# Shaping a nanobody against an Acinetobacter DUF1871 protein

The target is a DUF1871 domain-containing protein from Acinetobacter. Its site is a mostly helical surface that mixes aromatic and charged side chains.

Target sequence: MFTEENRHVSLLHAINKILIKDWDPLYIYRNPALQDEYEEYLPSLFRFICEQASETEIFEYLWWVENKVMEVKGNKTHTLKIAHLLKDLQED

Starting nanobody (VHH), 116 residues: QLQLVESGGGLVQAGGSLRLSCTASGSIYSAGWFRQGPGKEREFVAYIFIRVQVIQYADSVKGRFTISRDNAKNTLYLQMNSLKSEDTAVYYCAAAFSGELLVEVWGKGTRVTVSS

The two are predicted to dock like this:
């Protein structure tokens, strides 16, 4: 049984792990100097998850970031997988 | 049908302020502002995901521009302060429609010119 604060910390850690190890659209996983590159997206994704966003809503955010903010060529299949992983962090 | 109409563009001196408006004909899930300067690609300025209350700004405008909305009027605003000559562009409103999240709708744009 988690307290509210412990749930928030565990959730932020889980999100960050997914962003670096699975999502990683900038291919920074093996570069120690860039491991904070995705920190600006943590508060937003935390809110999507806490507000019970659908997998489609999470996908739209990630796709928007990839295409409009980062300006990288995205892979929709990969981004859908990441949205699914993030959706799975929501309490059942 | 979702339509977006921008207004509020014009000529302003550097250091000045302008407020852009974008009026939508229907229910918006997410919306924001993009701009295209002379000889440049269209770029992201500010964006809001309304239901989850997430706002994102381009680094070049953080602290100077503020996106907001009026729930009663189906209207999105961009308050632009401390304007610089590099802010000169055509500003476009873009939105995703509730129920059709992956379909992007664009306005025709409003011109902003910042004189030195």
């Amino acid at each position: 049984m988690f307290t509210e604060e412990n749930r928030h910390v565990s959730l932020l850690h889980a999100i960050n792990k997914i962003l670096i190890k699975d999502w990683d659209p900038l291919y920074i996983y093996r570069n120690p100097a860039l491991q904070d590159e995705y920190e600006e997206y943590l508060p937003s994704l935390f809110r999507f998850i806490c507000e019970q966003a659908s997998e489609t809503e999470i996908f739209e955010y990630l796709w928007w970031v990839e295409n409009k903010v980062m300006e990288v060529k995205g892979n929709k299949t990969h981004t859908l997988k990441i949205a699914h992983l993030l959706k799975d962090l929501q309490e059942d | 049908q979702l339509q977006l109409v921008e207004s509020g563009g014009g000529l302003v001196q550097a250091g000045g302020s302008l407020r852009l408006s974008c009026t939508a004909s229907g229910s918006i899930y997410s919306a924001g502002w993009f701009r295209q300067g002379p000889g440049k690609e269209r770029e992201f300025v500010a964006y809001i995901f309304i239901r989850v209350q997430v706002i994102q700004y381009a680094d070049s405008v953080k602290g100077r521009f503020t996106i907001s909305r009026d729930n009663a009027k189906n209207t999105l605003y961009l308050q632009m302060n401390s304007l610089k000559s590099e802010d000169t562009a055509v500003y476009y409103c873009a939105a995703a429609f509730s129920g059709e999240l992956l379909v992007e709708v664009w306005g025709k744009g409003t011109r902003v010119t910042v004189s030195s």

Numbering is sequential along each chain and follows no antibody scheme. All structures and outcomes here are predictions, with no binding experiment behind them. Each step makes substitutions in the working design, the best binder so far, and is compared with it.

## Step 1: Y29F+S30Y

These substitutions remove a hydroxyl and add a ring in the binder's first loop, CDR1. The starting design has no reliable placement on the target, so its contacts are unknown. Would Y29F+S30Y give a better binder?

Result: No, a worse one is predicted. The variant cannot be placed reliably either, so contacts offer no explanation.

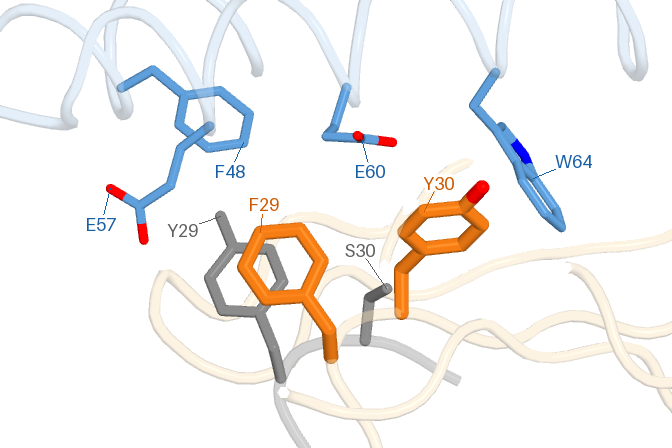
Y29F+S30Y near target F48, E57, E60 and W64, with old side chains gray, new ones orange and target residues blue. Here and below, any dashes link polar atoms that lie close in one sampled model; the text counts only contacts that most of the models share.

## Step 2: Y47M+V54Y

Binder framework position 47 loses its ring, while position 54 in CDR2 gains one. Is Y47M+V54Y likely to hurt the interaction?

Result: Yes, it is predicted to hurt. The binding geometry remains uncertain, as does the cause.

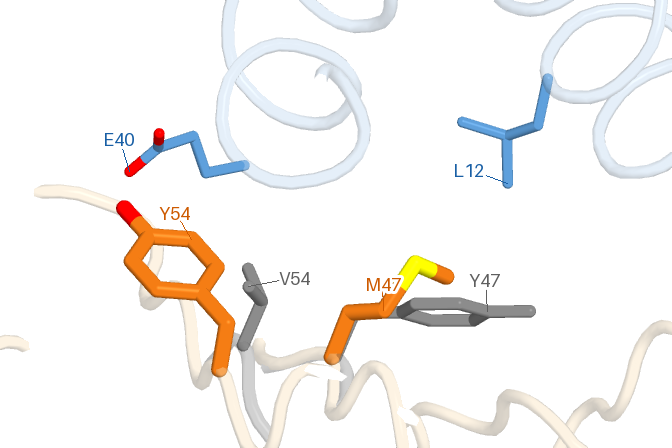
Y47M+V54Y near target L12 and E40, with the old binder laid onto the new pose.

## Step 3: Y29K+F49M

A positive charge enters CDR1, and flexible methionine replaces a ring at the start of CDR2. Does Y29K+F49M raise, lower or preserve binding?

Result: It lowers predicted binding, again with no dependable structure to interpret.

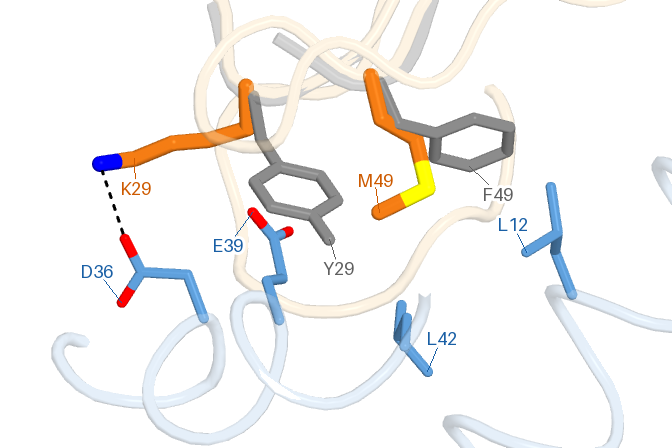
Y29K+F49M near target L12, D36, E39 and L42, with the old binder laid onto the new pose.

## Step 4: Q53G+L102G

Glycine removes a side chain from CDR2 and another from CDR3. Does this variant hold the target as well as before?

Result: Yes, and far better in the prediction. It becomes the working design.

A well-defined pose appears. The backbone of binder G102 hydrogen-bonds to target E60 and W63, while binder G53 only grazes target R47. Losing the leucine may let CDR3 lie close against the helix, although neither substitution is tested alone.

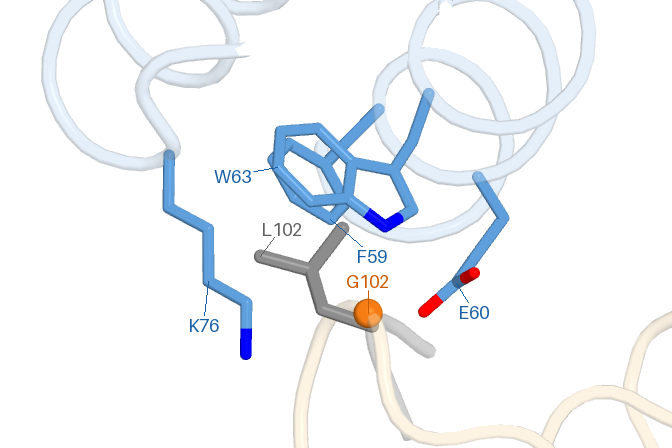
L102G near target F59, E60, W63 and K76, with the old binder laid onto the new pose.

## Step 5: F49R+G102A

Binder F49 rests against target F48, Y61 and W64, and binder G102 bonds to target E60 and W63. Could F49R+G102A boost binding?

Result: No, predicted binding falls sharply, and the defined pose is lost. A charge probably suits the aromatic patch poorly, and even a methyl group may crowd position 102. Either could be responsible.

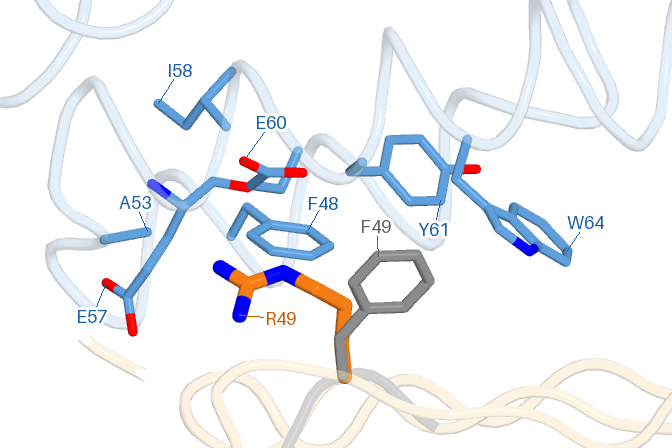
F49R near target F48, Y61 and W64, with the variant laid onto the earlier design's pose.

## Step 6: Y29I+L101P

Binder Y29 touches target T56. In CDR3, L101 lies against target T56, F59 and L80, and its backbone bonds to target K76. Would Y29I+L101P give a better binder?

Result: Yes, a better one is predicted, and both substitutions are kept.

Binder I29 now meets target E57 and E60. Binder P101 retains the leucine's contacts except target T56, while binder G102 loses its bond to target W63. A better CDR1 fit or a stiffer CDR3 may outweigh these losses.

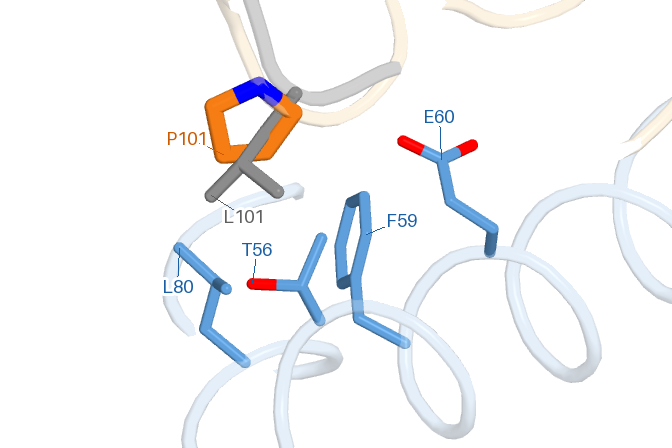
L101P beside target T56, F59, E60 and L80.

## Step 7: F97P+P101I+V103E

Within CDR3, F97 makes no lasting target contact, P101 covers target F59 and L80, and V103 brushes target K76. Is F97P+P101I+V103E likely to hurt the interaction?

Result: No, it is predicted to help. All three substitutions join the working design.

Binder E103 forms a salt bridge with target K76, binder I101 keeps the proline's contacts, and binder P97 stays unengaged. Binder G102 regains its bond to target W63, while binder I29 leaves target E57. Charge pairing or a better loop shape may contribute, but their shares cannot be separated.

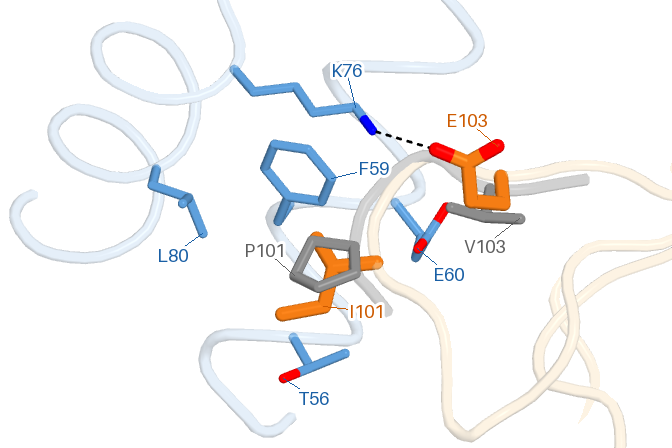
P101I+V103E beside target F59, K76 and L80.

## Step 8: I101L+E103K

Binder I101 sits on target F59 and L80, and binder E103 pairs with target K76. Does changing the branching of one and reversing the charge of the other raise, lower or preserve binding?

Result: It roughly preserves predicted binding, and the working design stays.

Binder L101 also reaches target T56, while binder K103 finds no steady partner. The salt bridge may matter little, or the added packing may offset its loss.

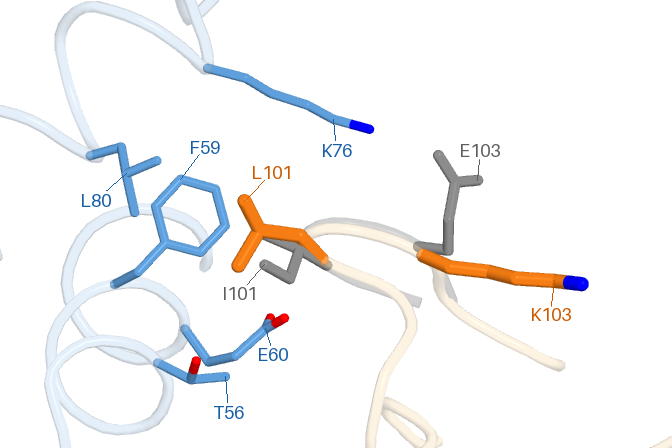
I101L+E103K beside target T56, F59, K76 and L80.

## Step 9: V52I+G53D+I101L

In CDR2, V52 nestles against target R47, F48 and E51, with a backbone bond to that arginine, which binder G53 only skims. Binder I101 covers target F59 and L80. Does the variant hold on as well as before?

Result: Yes, about as well in the prediction. It is not carried forward.

Binder I52 adds target A53 and E57, binder L101 adds target T56, and binder D53 remains peripheral. However, binder R51 loses its bond to target E51 and its packing against target E57, so gains and losses may cancel.

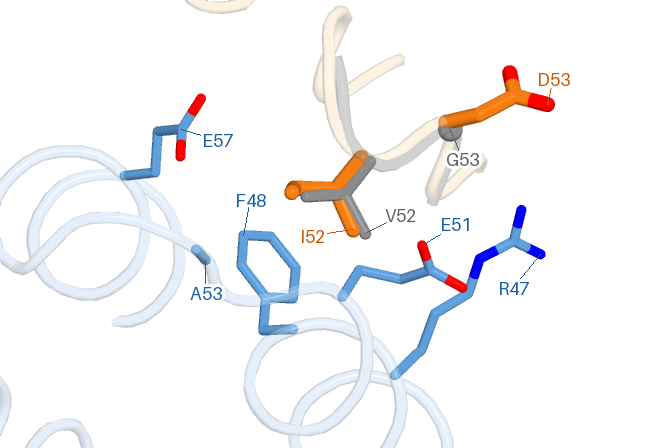
V52I+G53D beside target R47, F48, E51, A53 and E57.

## Step 10: Y47M+F49N+R51K

Binder Y47 leans on target W64, and binder F49 on target F48, Y61 and W64. In CDR2, R51 bonds to the backbone of target E51 and Q52 and forms a salt bridge with target E57. Could Y47M+F49N+R51K boost binding?

Result: No, it is expected to reduce binding.

Binder M47 reaches target Y61 and W64, but binder N49 keeps only target F48. Binder K51 touches target E57 without the arginine's polar bonds, and binder Q56 lets go of target S44 and W64. Poorer aromatic packing and lost polar bonds are plausible causes.

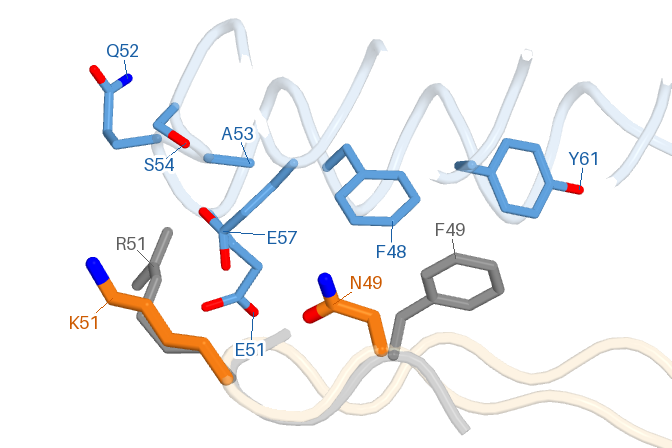
F49N+R51K beside target F48, E51, Q52, E57 and Y61.

## Step 11: Y47F+G102F

Binder Y47 contacts target W64, and the backbone of binder G102 bonds to target E60 and W63. Would Y47F+G102F give a better binder?

Result: No, a far worse one is predicted.

Binder F47 still meets target W64. Binder F102 gains packing against target F59, K76 and L80 but loses the bond to target W63, and binder R51 loses its bond to target Q52. Bulk at 102 may shift the binder's seating, though the missing hydroxyl at 47 could also matter.

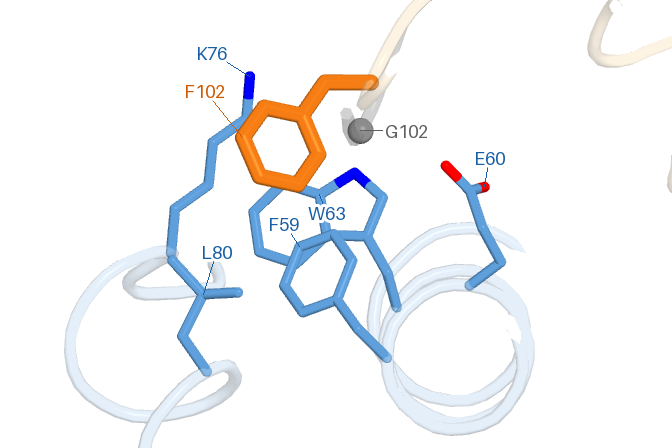
G102F beside target F59, E60, W63, K76 and L80.

## Step 12: Q56Y+I101L

Binder Q56, at the end of CDR2, hydrogen-bonds to target S44 and touches target W64. Binder I101 rests on target F59 and L80. Is Q56Y+I101L likely to hurt the interaction?

Result: Yes, it is predicted to hurt.

Binder Y56 keeps the glutamine's partners and adds target Y61, and binder L101 adds target T56, while binder V54 leaves target R47. I101L appears in level variants in steps 8 and 9, which casts suspicion on the tyrosine, but the contacts do not clearly explain the decline.

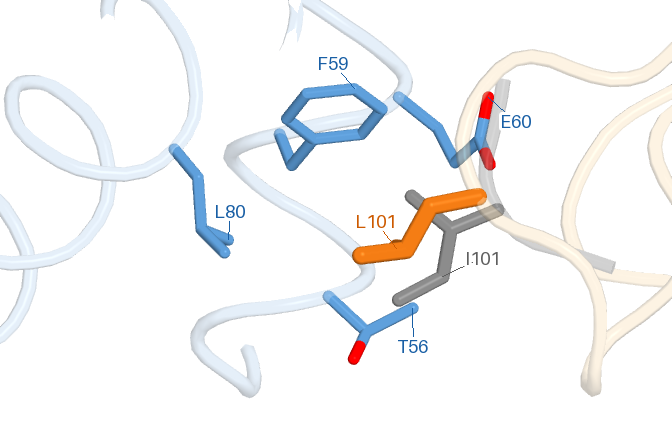
I101L beside target T56, F59, E60 and L80.

## Step 13: R51Y+E103Q

Binder R51 ties together target E51, Q52 and E57, and binder E103 pairs with target K76. Does removing both charges raise, lower or preserve binding?

Result: It lowers predicted binding.

Binder Y51 engages only target E57, through packing and a backbone bond, and binder Q103 scarcely reaches target K76. Since step 8 tolerates losing the glutamate, the missing arginine is the likelier cause.

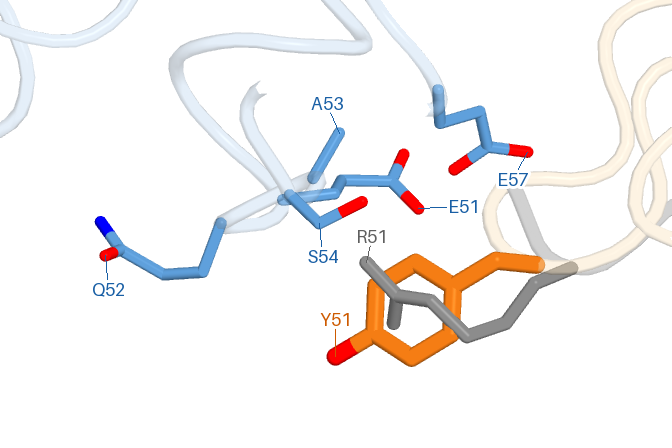
R51Y beside target E51, Q52 and E57.

## Step 14: F49P+V52I+I101N

Binder F49 occupies the aromatic patch, binder V52 meets target R47, F48 and E51, and binder I101 covers target F59 and L80. Does the variant hold on as well as before?

Result: No, it is predicted to hold far less well and has no reliable placement. Proline removes an aromatic ring and may distort the strand, while polar asparagine probably suits target F59 and L80 poorly.

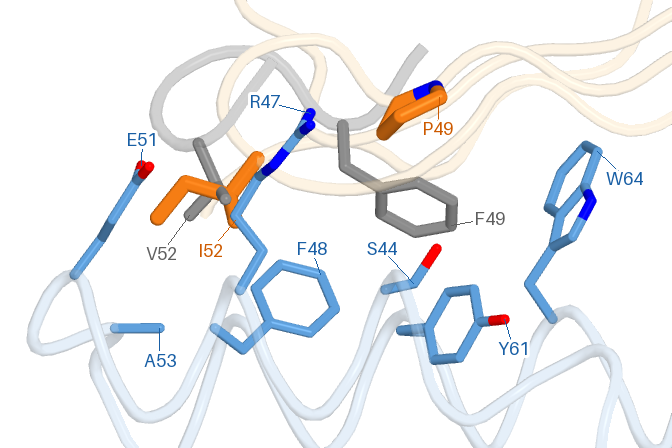
F49P+V52I with target R47, F48, E51, Y61 and W64.

## Step 15: Y47L+G53I

Binder Y47 lies against target W64, and binder G53 grazes target R47. Could branched hydrophobic side chains at these positions boost binding?

Result: No, they are expected to reduce it.

Binder L47 touches target Y61 and W64, and the backbone of binder I53 bonds to target R47. Binder V52 loses its own bond to that arginine, binder R51 its bond to target E51, and binder F44 its contact with target W64. These shifts may cost more than the new contacts supply.

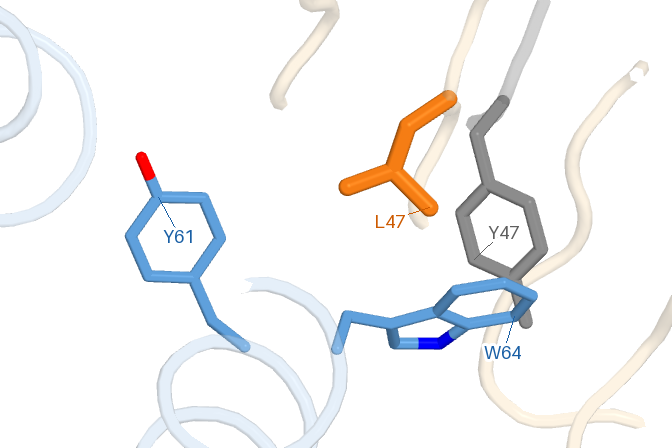
Y47L beside target Y61 and W64.

## Step 16: Y47L+G53P

Leucine again replaces binder Y47 beside target W64, while rigid proline replaces binder G53 near target R47. Would Y47L+G53P give a better binder?

Result: No, a worse one is predicted.

Binder P53 rests on target R47, but the losses of step 15 recur. Either the shared leucine or reduced backbone freedom at 53 could explain them.

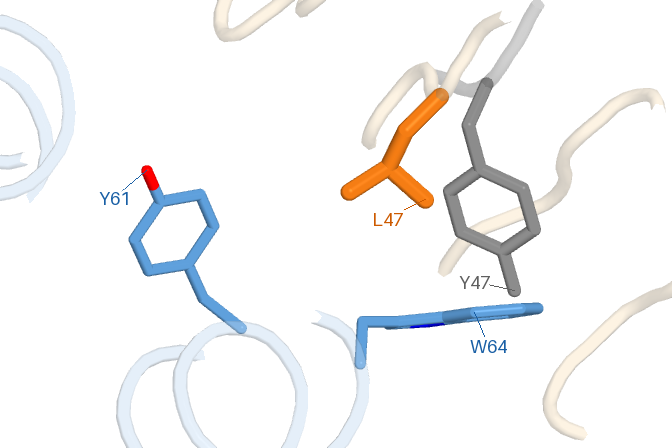
Y47L with target Y61 and W64.

## What the target wants from a binder

The best design is that of step 7, with Y29I+Q53G+F97P+L101I+L102G+V103E relative to the start. It is predicted to bind far better than the start, with a confidently modelled interface.

Final sequence: QLQLVESGGGLVQAGGSLRLSCTASGSIISAGWFRQGPGKEREFVAYIFIRVGVIQYADSVKGRFTISRDNAKNTLYLQMNSLKSEDTAVYYCAAAPSGEIGEEVWGKGTRVTVSS

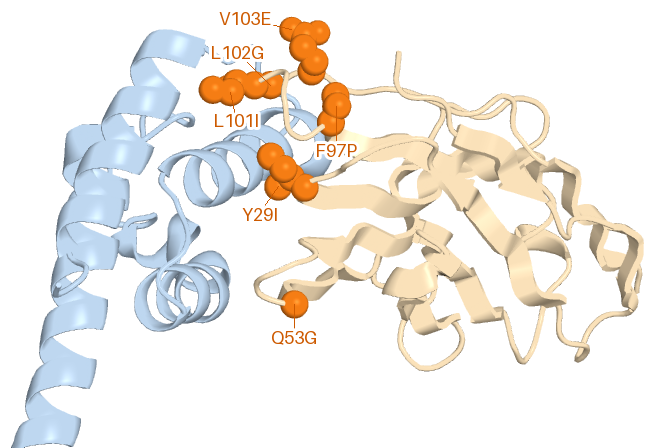
The final complex, with the target pale blue, the binder pale orange and side chains that differ from the start as orange spheres.

The predictions favor aromatic cover for the target's aromatic patch: binder F49 against target F48, Y61 and W64, with binder F44 and Y47 also on that tryptophan. Alongside, they favor binder R51, whose guanidinium group can engage both target E57 and the nearby backbone. Modest hydrophobic side chains at binder 52 and 54 cover target R47 and F48, binder Q56 bonds to target S44, and binder I29 rests on target E60.

In CDR3, they favor isoleucine or leucine at 101 against target F59 and L80, and glycine at 102 for backbone bonds to target E60 and W63. Binder E103 and E104 pair with target K76 and K68 respectively, although E103 appears replaceable and E104 is never varied.

The predictions argue against replacing binder Y47, F49 or R51, adding a side chain at 102, or placing asparagine at 101, tyrosine at 56, or isoleucine or proline at 53. Each of these cautions is inferred from substitutions made in combination.